Client: The target is a phosphoesterase from Caldisphaera: MNLMILGVISDTHDNLINLNKIINEMKKYNVDMLIHLGDFVSPFTLKKIGEELNNIKIYAVYGNNDGDKLYLKKIANEYKIVLEEQPLILKIDEHKLFIFHGYNSSEETVEIAKSIAKSKIYSAVFFGHTHKPYLDFINGILILNPGDASGILNRPTFALIKYPSFSPKIIYME

The starting nanobody is: QVQLVESGGGLVQVGGSLRLSCVVSGSISDLDIMGWYRQAPGKRREMVADIDDDGYTKYAGSVKGRFTISRDNAKKTSYLQMNNVKPEDTGVYYCRLEPPLVYWGQGTQVTVSS

This is the structural model for those sequences.
Amino acid sequence: MNLMILGVISDTHDNLINLNKIINEMKKYNVDMLIHLGDFVSPFTLKKIGEELNNIKIYAVYGNNDGDKLYLKKIANEYKIVLEEQPLILKIDEHKLFIFHGYNSSEETVEIAKSIAKSKIYSAVFFGHTHKPYLDFINGILILNPGDASGILNRPTFALIKYPSFSPKIIYME
Amino acid sequence: QVQLVESGGGLVQVGGSLRLSCVVSGSISDLDIMGWYRQAPGKRREMVADIDDDGYTKYAGSVKGRFTISRDNAKKTSYLQMNNVKPEDTGVYYCRLEPPLVYWGQGTQVTVSS
Repeated sequence: MNLMILGVISDTHDNLINLNKIINEMKKYNVDMLIHLGDFVSPFTLKKIGEELNNIKIYAVYGNNDGDKLYLKKIANEYKIVLEEQPLILKIDEHKLFIFHGYNSSEETVEIAKSIAKSKIYSAVFFGHTHKPYLDFINGILILNPGDASGILNRPTFALIKYPSFSPKIIYME
Repeated sequence: QVQLVESGGGLVQVGGSLRLSCVVSGSISDLDIMGWYRQAPGKRREMVADIDDDGYTKYAGSVKGRFTISRDNAKKTSYLQMNNVKPEDTGVYYCRLEPPLVYWGQGTQVTVSS
């Protein structure tokens, strides 16, 4: 299997300044695929992502603050971004990745992610919503929240994942 | 301070072979992705090959099947074996290391002559 670098971001919340910095870091690390876990929020943010990363595959789910779903979907189609209601099951070779934004409280979202990982169906579980980086393994299954790309509450963060090993890093922005 | 030193560059005839080496020195505890990039005059620096700490590799389409990246973790060294070289392989070859930060070497010239 060939090495691939997955970029994982979430909760961009229209902070285009921090988003642009993160995009530049992902280009520096030669990201091959982007996964956005929701809360863009506006179509302008999704358009920026599509324009800047037009050379890679982009997969995304809606978050709870993504209100203009029809226009977001139109932009996604224009830039060939796969945008779906959560959850999204992404298949890469023999691996399945369970991708969702989150439900209800931060604690309940983490419990859901852990329960899905314990099913042993998936190689990784990615979630957002909590605005906090989270990194764990259950029975060798990666559970990851890339944290808050917007930087509303904490330092802006995103994640890089080496594939096929599923070796993660949380990248903290200044 | 972390330093990357390339060696093995030079003149090579079309269809020939050349082996580049990159030695990492300085205070660094983990080596993650080691890579080779190249830059032809007037062009952007492009990825040639990457190898991770588990030995998984990635190649640019233009070199796949002709070039092989390898690493020796004990020696903190990566190698780029260039076979069946073509004129378009001419350029400055840079070693790259990707722990939490990205480090570059100063480059070594490879010139493919007919």

Consultant: All structures and binding effects discussed here are computed, not measured.

Client: Numbering sequentially along each chain, what does I33F in CDR1 do?

Consultant: It gives a poorer predicted binder. Ile33 rests against the target's Lys162, whereas with Phe no reliable binding pose emerges. The ring may be too bulky here.

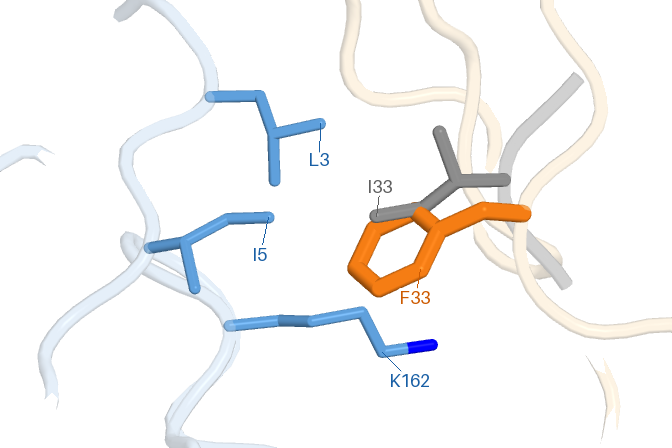
I33F beside target Leu3, Ile5 and Lys162, with the old side chain gray, the new one orange and target residues blue. The close-ups each come from a single predicted structure, whose polar contacts are dashed; the description keeps to bonds found in a majority of the models.

Client: What about P99A in CDR3?

Consultant: That is computed to be favorable and becomes the incumbent. Pro99's backbone hydrogen bond to target Lys169 disappears, and Ala makes no consistent contact, but the binder's Glu98 gains a salt bridge to that lysine. Removing the rigid proline may let the loop settle differently.

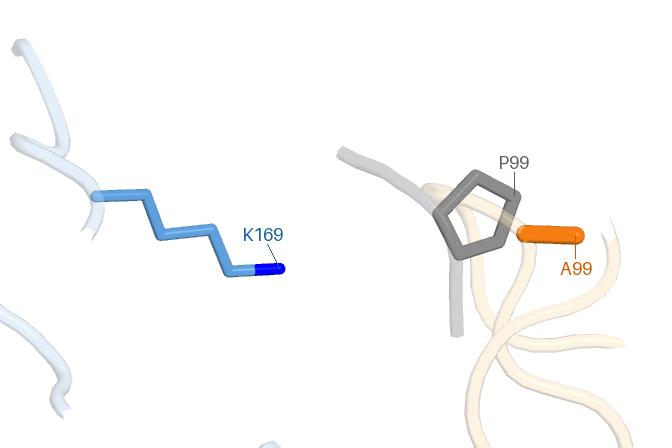
P99A with target Lys169.

Client: And T57S in CDR2?

Consultant: It is predicted to be damaging, so the incumbent stays. Thr57 forms a backbone-to-backbone hydrogen bond with target Leu3, and the Ser candidate cannot be placed with confidence. Serine has the same backbone groups, so the contacts leave this unexplained.

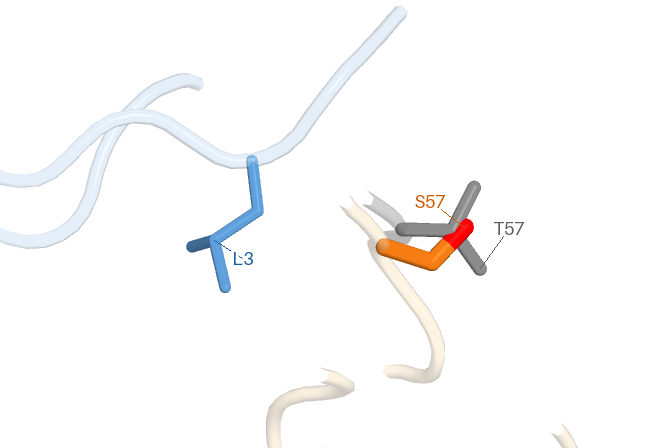
T57S with target Leu3.

Client: How does E98V in CDR3 fare?

Consultant: This candidate is a better predicted binder and takes over. Val gives up the salt bridge to target Lys169 but still packs against target Tyr29. A compact hydrophobic group probably suits that aromatic neighbor better than a charge that prefers water.

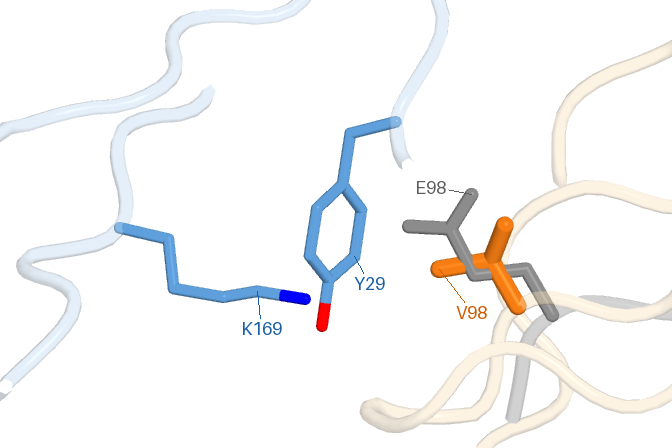
E98V with target Tyr29 and Lys169.

Client: Suppose we combine Y56W/P100F, in CDR2 and CDR3?

Consultant: The pair is computed to be unfavorable and is dropped. Trp56 keeps tyrosine's contacts with target Leu3 and Pro164 and adds Met1. Phe100 loses proline's backbone hydrogen bond to target Tyr29 and only grazes that residue. This candidate alone cannot tell us which mutation is responsible.

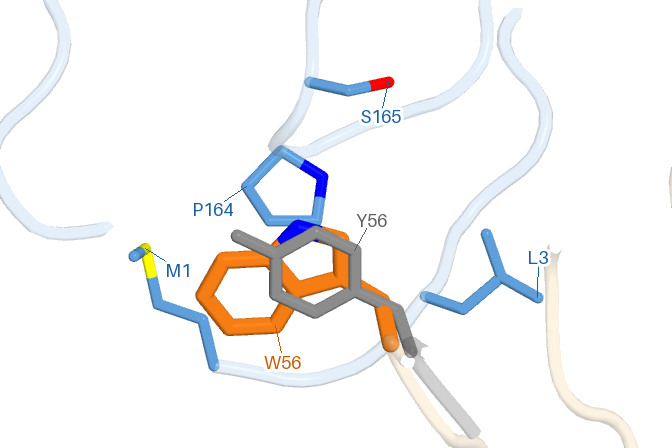
Y56W with target Met1, Leu3, Pro164 and Ser165.

Client: What does T57S do now that Val98 is present?

Consultant: It is predicted to be tolerated, without displacing the incumbent. The backbone bond to target Leu3 survives. The binder's Asp50 gains a hydrogen bond to target Asn30, while its Asp52 and Lys58 pack against target Lys162 and Leu3, respectively. In exchange, binder Asp32 and Ile33 stop packing against Lys162, and Pro100 loses its bond to target Tyr29. The gains and losses seem to cancel.

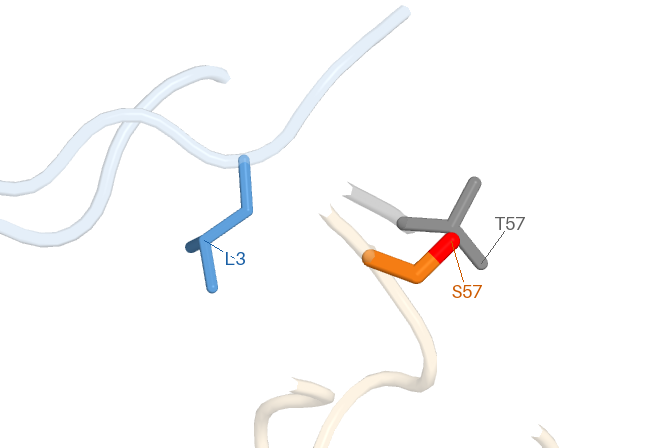
T57S with target Leu3.

Client: And Y56W by itself?

Consultant: It is computed to be neutral, and Tyr stays. The larger ring again adds target Met1 to Leu3 and Pro164, with no evident benefit. That points to Phe100 as the likelier problem in the earlier pair.

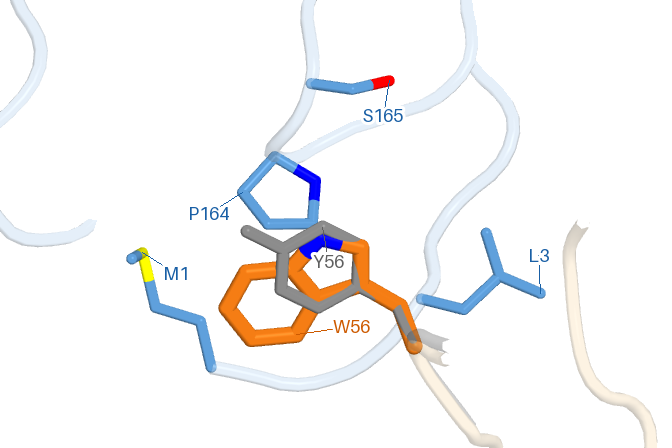
Y56W with target Met1, Leu3, Pro164 and Ser165.

Client: What comes of T57S/P100G?

Consultant: Together they are predicted to be advantageous, and both are carried forward. Ser57 retains the backbone bond to target Leu3. Gly100 loses the bond to target Tyr29 and merely brushes Glu25 and Lys28. Binder Asp50 now hydrogen-bonds to target Asn30, while binder Lys58 bonds to Asn30's backbone and lies against Leu3. Binder Asp32 and Ile33 no longer pack on target Lys162, nor Val102 on Tyr29.

Since T57S alone was neutral on the same incumbent, glycine seems to tip the balance, perhaps through flexibility, though it may need the serine.

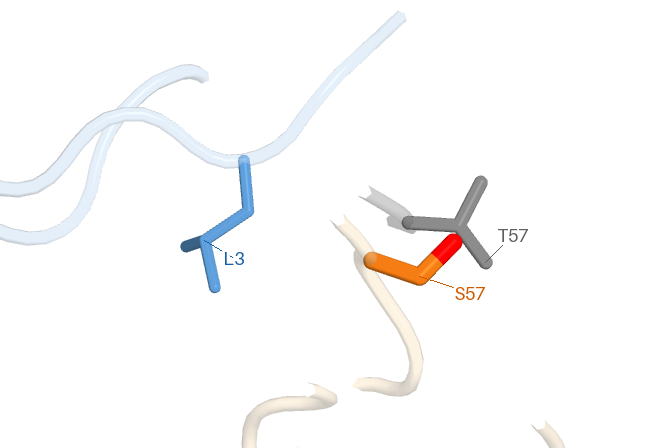
T57S with target Leu3.

Client: How about Y56F?

Consultant: The mutation is predicted to be tolerated, leaving the incumbent in place. Phe covers target Leu3 and Pro164 as Tyr does, and also reaches Met1. The hydroxyl appears dispensable on this nonpolar patch.

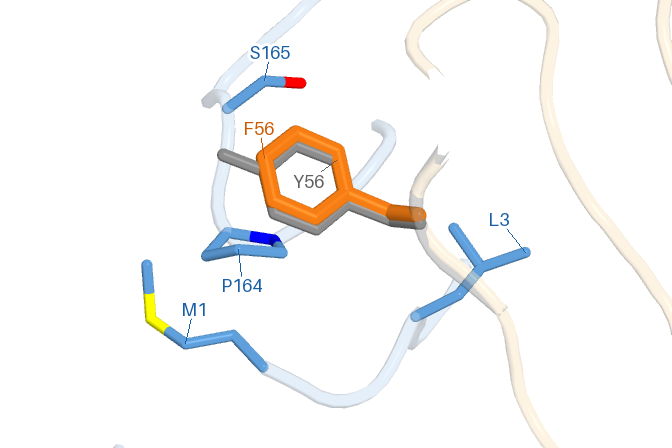
Y56F with target Met1, Leu3, Pro164 and Ser165.

Client: What happens with L31F in CDR1?

Consultant: It yields a better predicted binder, which becomes the incumbent. Leu31 has no lasting target contact, but Phe nestles against the target's Tyr29, Leu160, Lys162 and Lys169. Lysine's long hydrocarbon stem can support a ring, so this patch is probably more hydrophobic than its charges suggest.

Binder Val98 also gains packing against target Lys28, and Gly100 a backbone bond to Tyr29. These gains apparently outweigh the loss of binder Asp32's salt bridges to both Lys162 and Lys169.

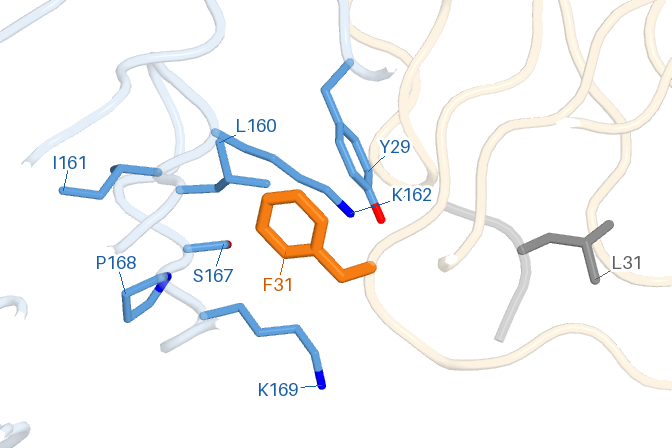
L31F, with the old binder laid onto the new pose, among target Tyr29, Leu160, Ile161, Lys162, Ser167, Pro168 and Lys169.

Client: And S57I?

Consultant: That is computed to be unfavorable, so Ser remains. The backbone bond to target Leu3 holds, but the binder's neighboring Lys58 stops packing against Leu3. A branched side chain may shift this stretch of CDR2.

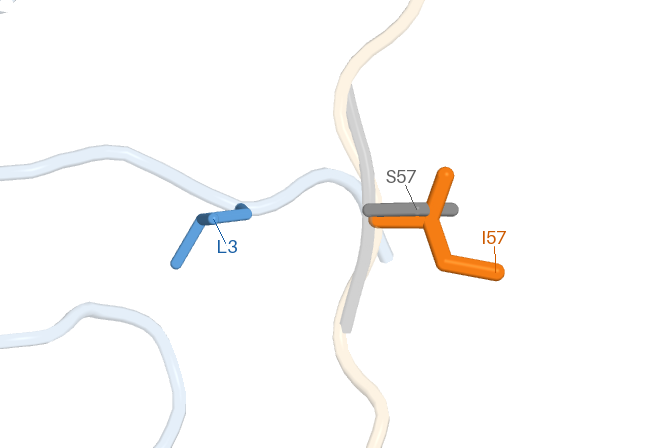
S57I with target Leu3.

Client: What is the effect of D52G in CDR2?

Consultant: It is predicted to be severely damaging and is discarded. Asp52 sits against target Leu3 and Lys162, and with Gly there is no dependable pose. Losing the side chain may both leave a gap and loosen the loop.

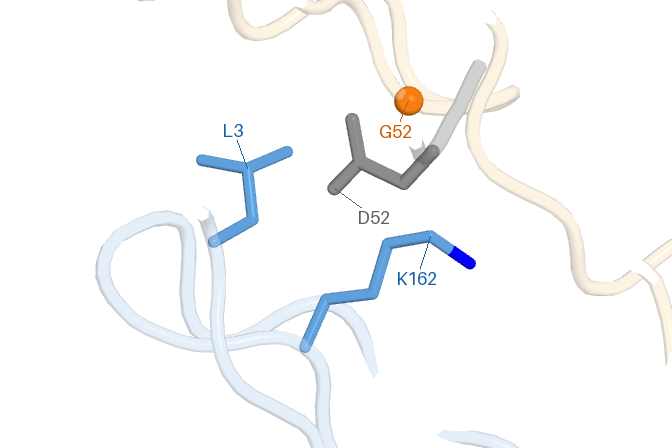
D52G with target Leu3 and Lys162.

Client: Where does Y56K come out?

Consultant: It is a poorer predicted binder, so Tyr is retained. Lys still touches target Leu3 and Pro164, so the contact partners don't explain the drop. Since Tyr, Trp and Phe fare alike, a flat ring probably covers this patch better than a flexible, charged chain.

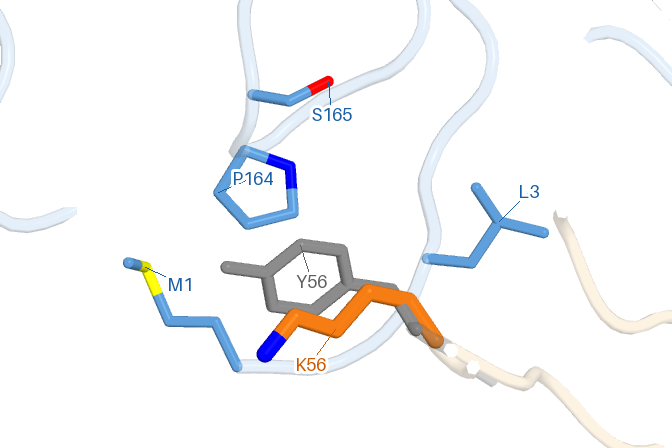
Y56K with target Met1, Leu3, Pro164 and Ser165.

Client: And D54G/A99R, in CDR2 and CDR3?

Consultant: The combination is computed to be strongly unfavorable, and neither mutation is kept. In the incumbent, Asp54 only skims target Ser165 and Ser167, and Ala99 skims target Tyr29, yet the candidate has no trustworthy pose. Glycine might loosen CDR2, or arginine might be repelled by the target's lysines, but the two effects cannot be separated.

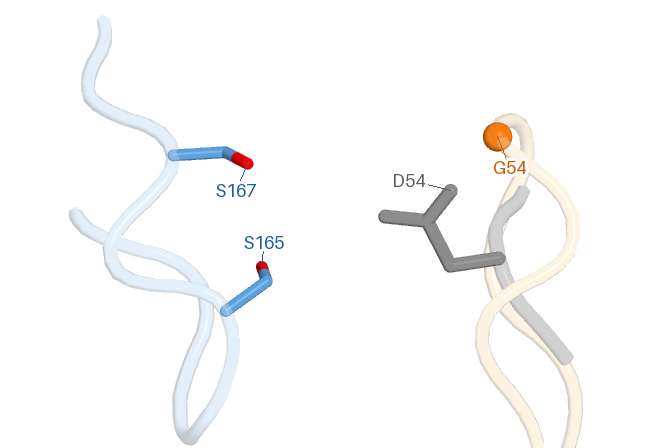
D54G with target Ser165 and Ser167.

Client: What about S57T, restoring the original residue?

Consultant: It is predicted to be damaging, and Ser stays. As with Ile, the backbone bond to target Leu3 persists while binder Lys58 loses its packing there. The incumbent seems to prefer an unbranched residue, although serine was unfavorable or neutral in earlier backgrounds. Its value evidently depends on the other mutations.

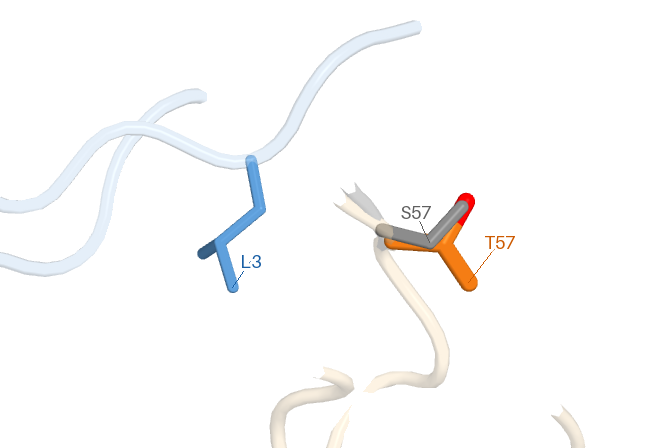
S57T with target Leu3.

Client: Which design is best overall?

Consultant: The one carrying L31F/T57S/E98V/P99A/P100G. It is a far better predicted binder than the start, and its interface is modelled with confidence.

Its sequence is: QVQLVESGGGLVQVGGSLRLSCVVSGSISDFDIMGWYRQAPGKRREMVADIDDDGYSKYAGSVKGRFTISRDNAKKTSYLQMNNVKPEDTGVYYCRLVAGLVYWGQGTQVTVSS

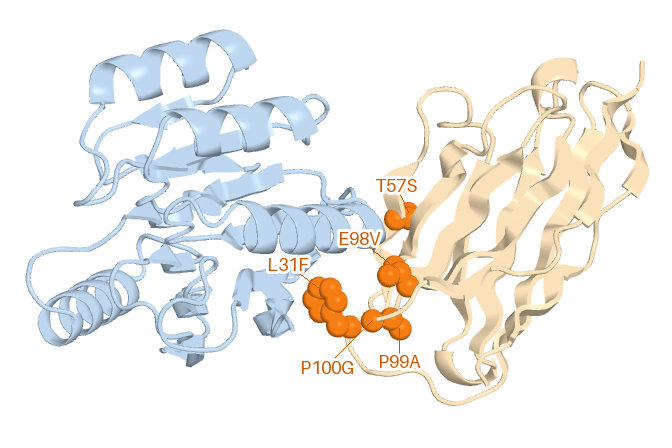
The final complex, with the target pale blue, the binder pale orange and side chains that differ from the start as orange spheres.

Client: So what does this target want from a binder?

Consultant: The predictions favor an aromatic ring at binder position 31, against the target's Tyr29, Leu160, Lys162 and Lys169, and another at 56, over its Leu3 and Pro164. In CDR2 they also favor keeping Asp52 and, in the final background, Ser57, whose backbone pairs with target Leu3. In CDR3 they favor compact, hydrophobic Val98 against target Lys28 and Tyr29, followed by small Ala99 and Gly100 in place of the prolines.

Polar contacts complete the modelled interface, though none of these was tested by mutation. Binder Asp30 and Asp53 form salt bridges with target Lys169 and Lys162, respectively, and binder Lys58 with target Asp32. Binder Tyr37 and Asp50 hydrogen-bond to target Asn30, and binder Arg96 to the backbone of target Lys28.

On the binder, the predictions argue against Phe at 33 and probably at 100, Gly at 52, Lys at 56, the D54G/A99R pair, and branching at 57 once the other mutations are in place.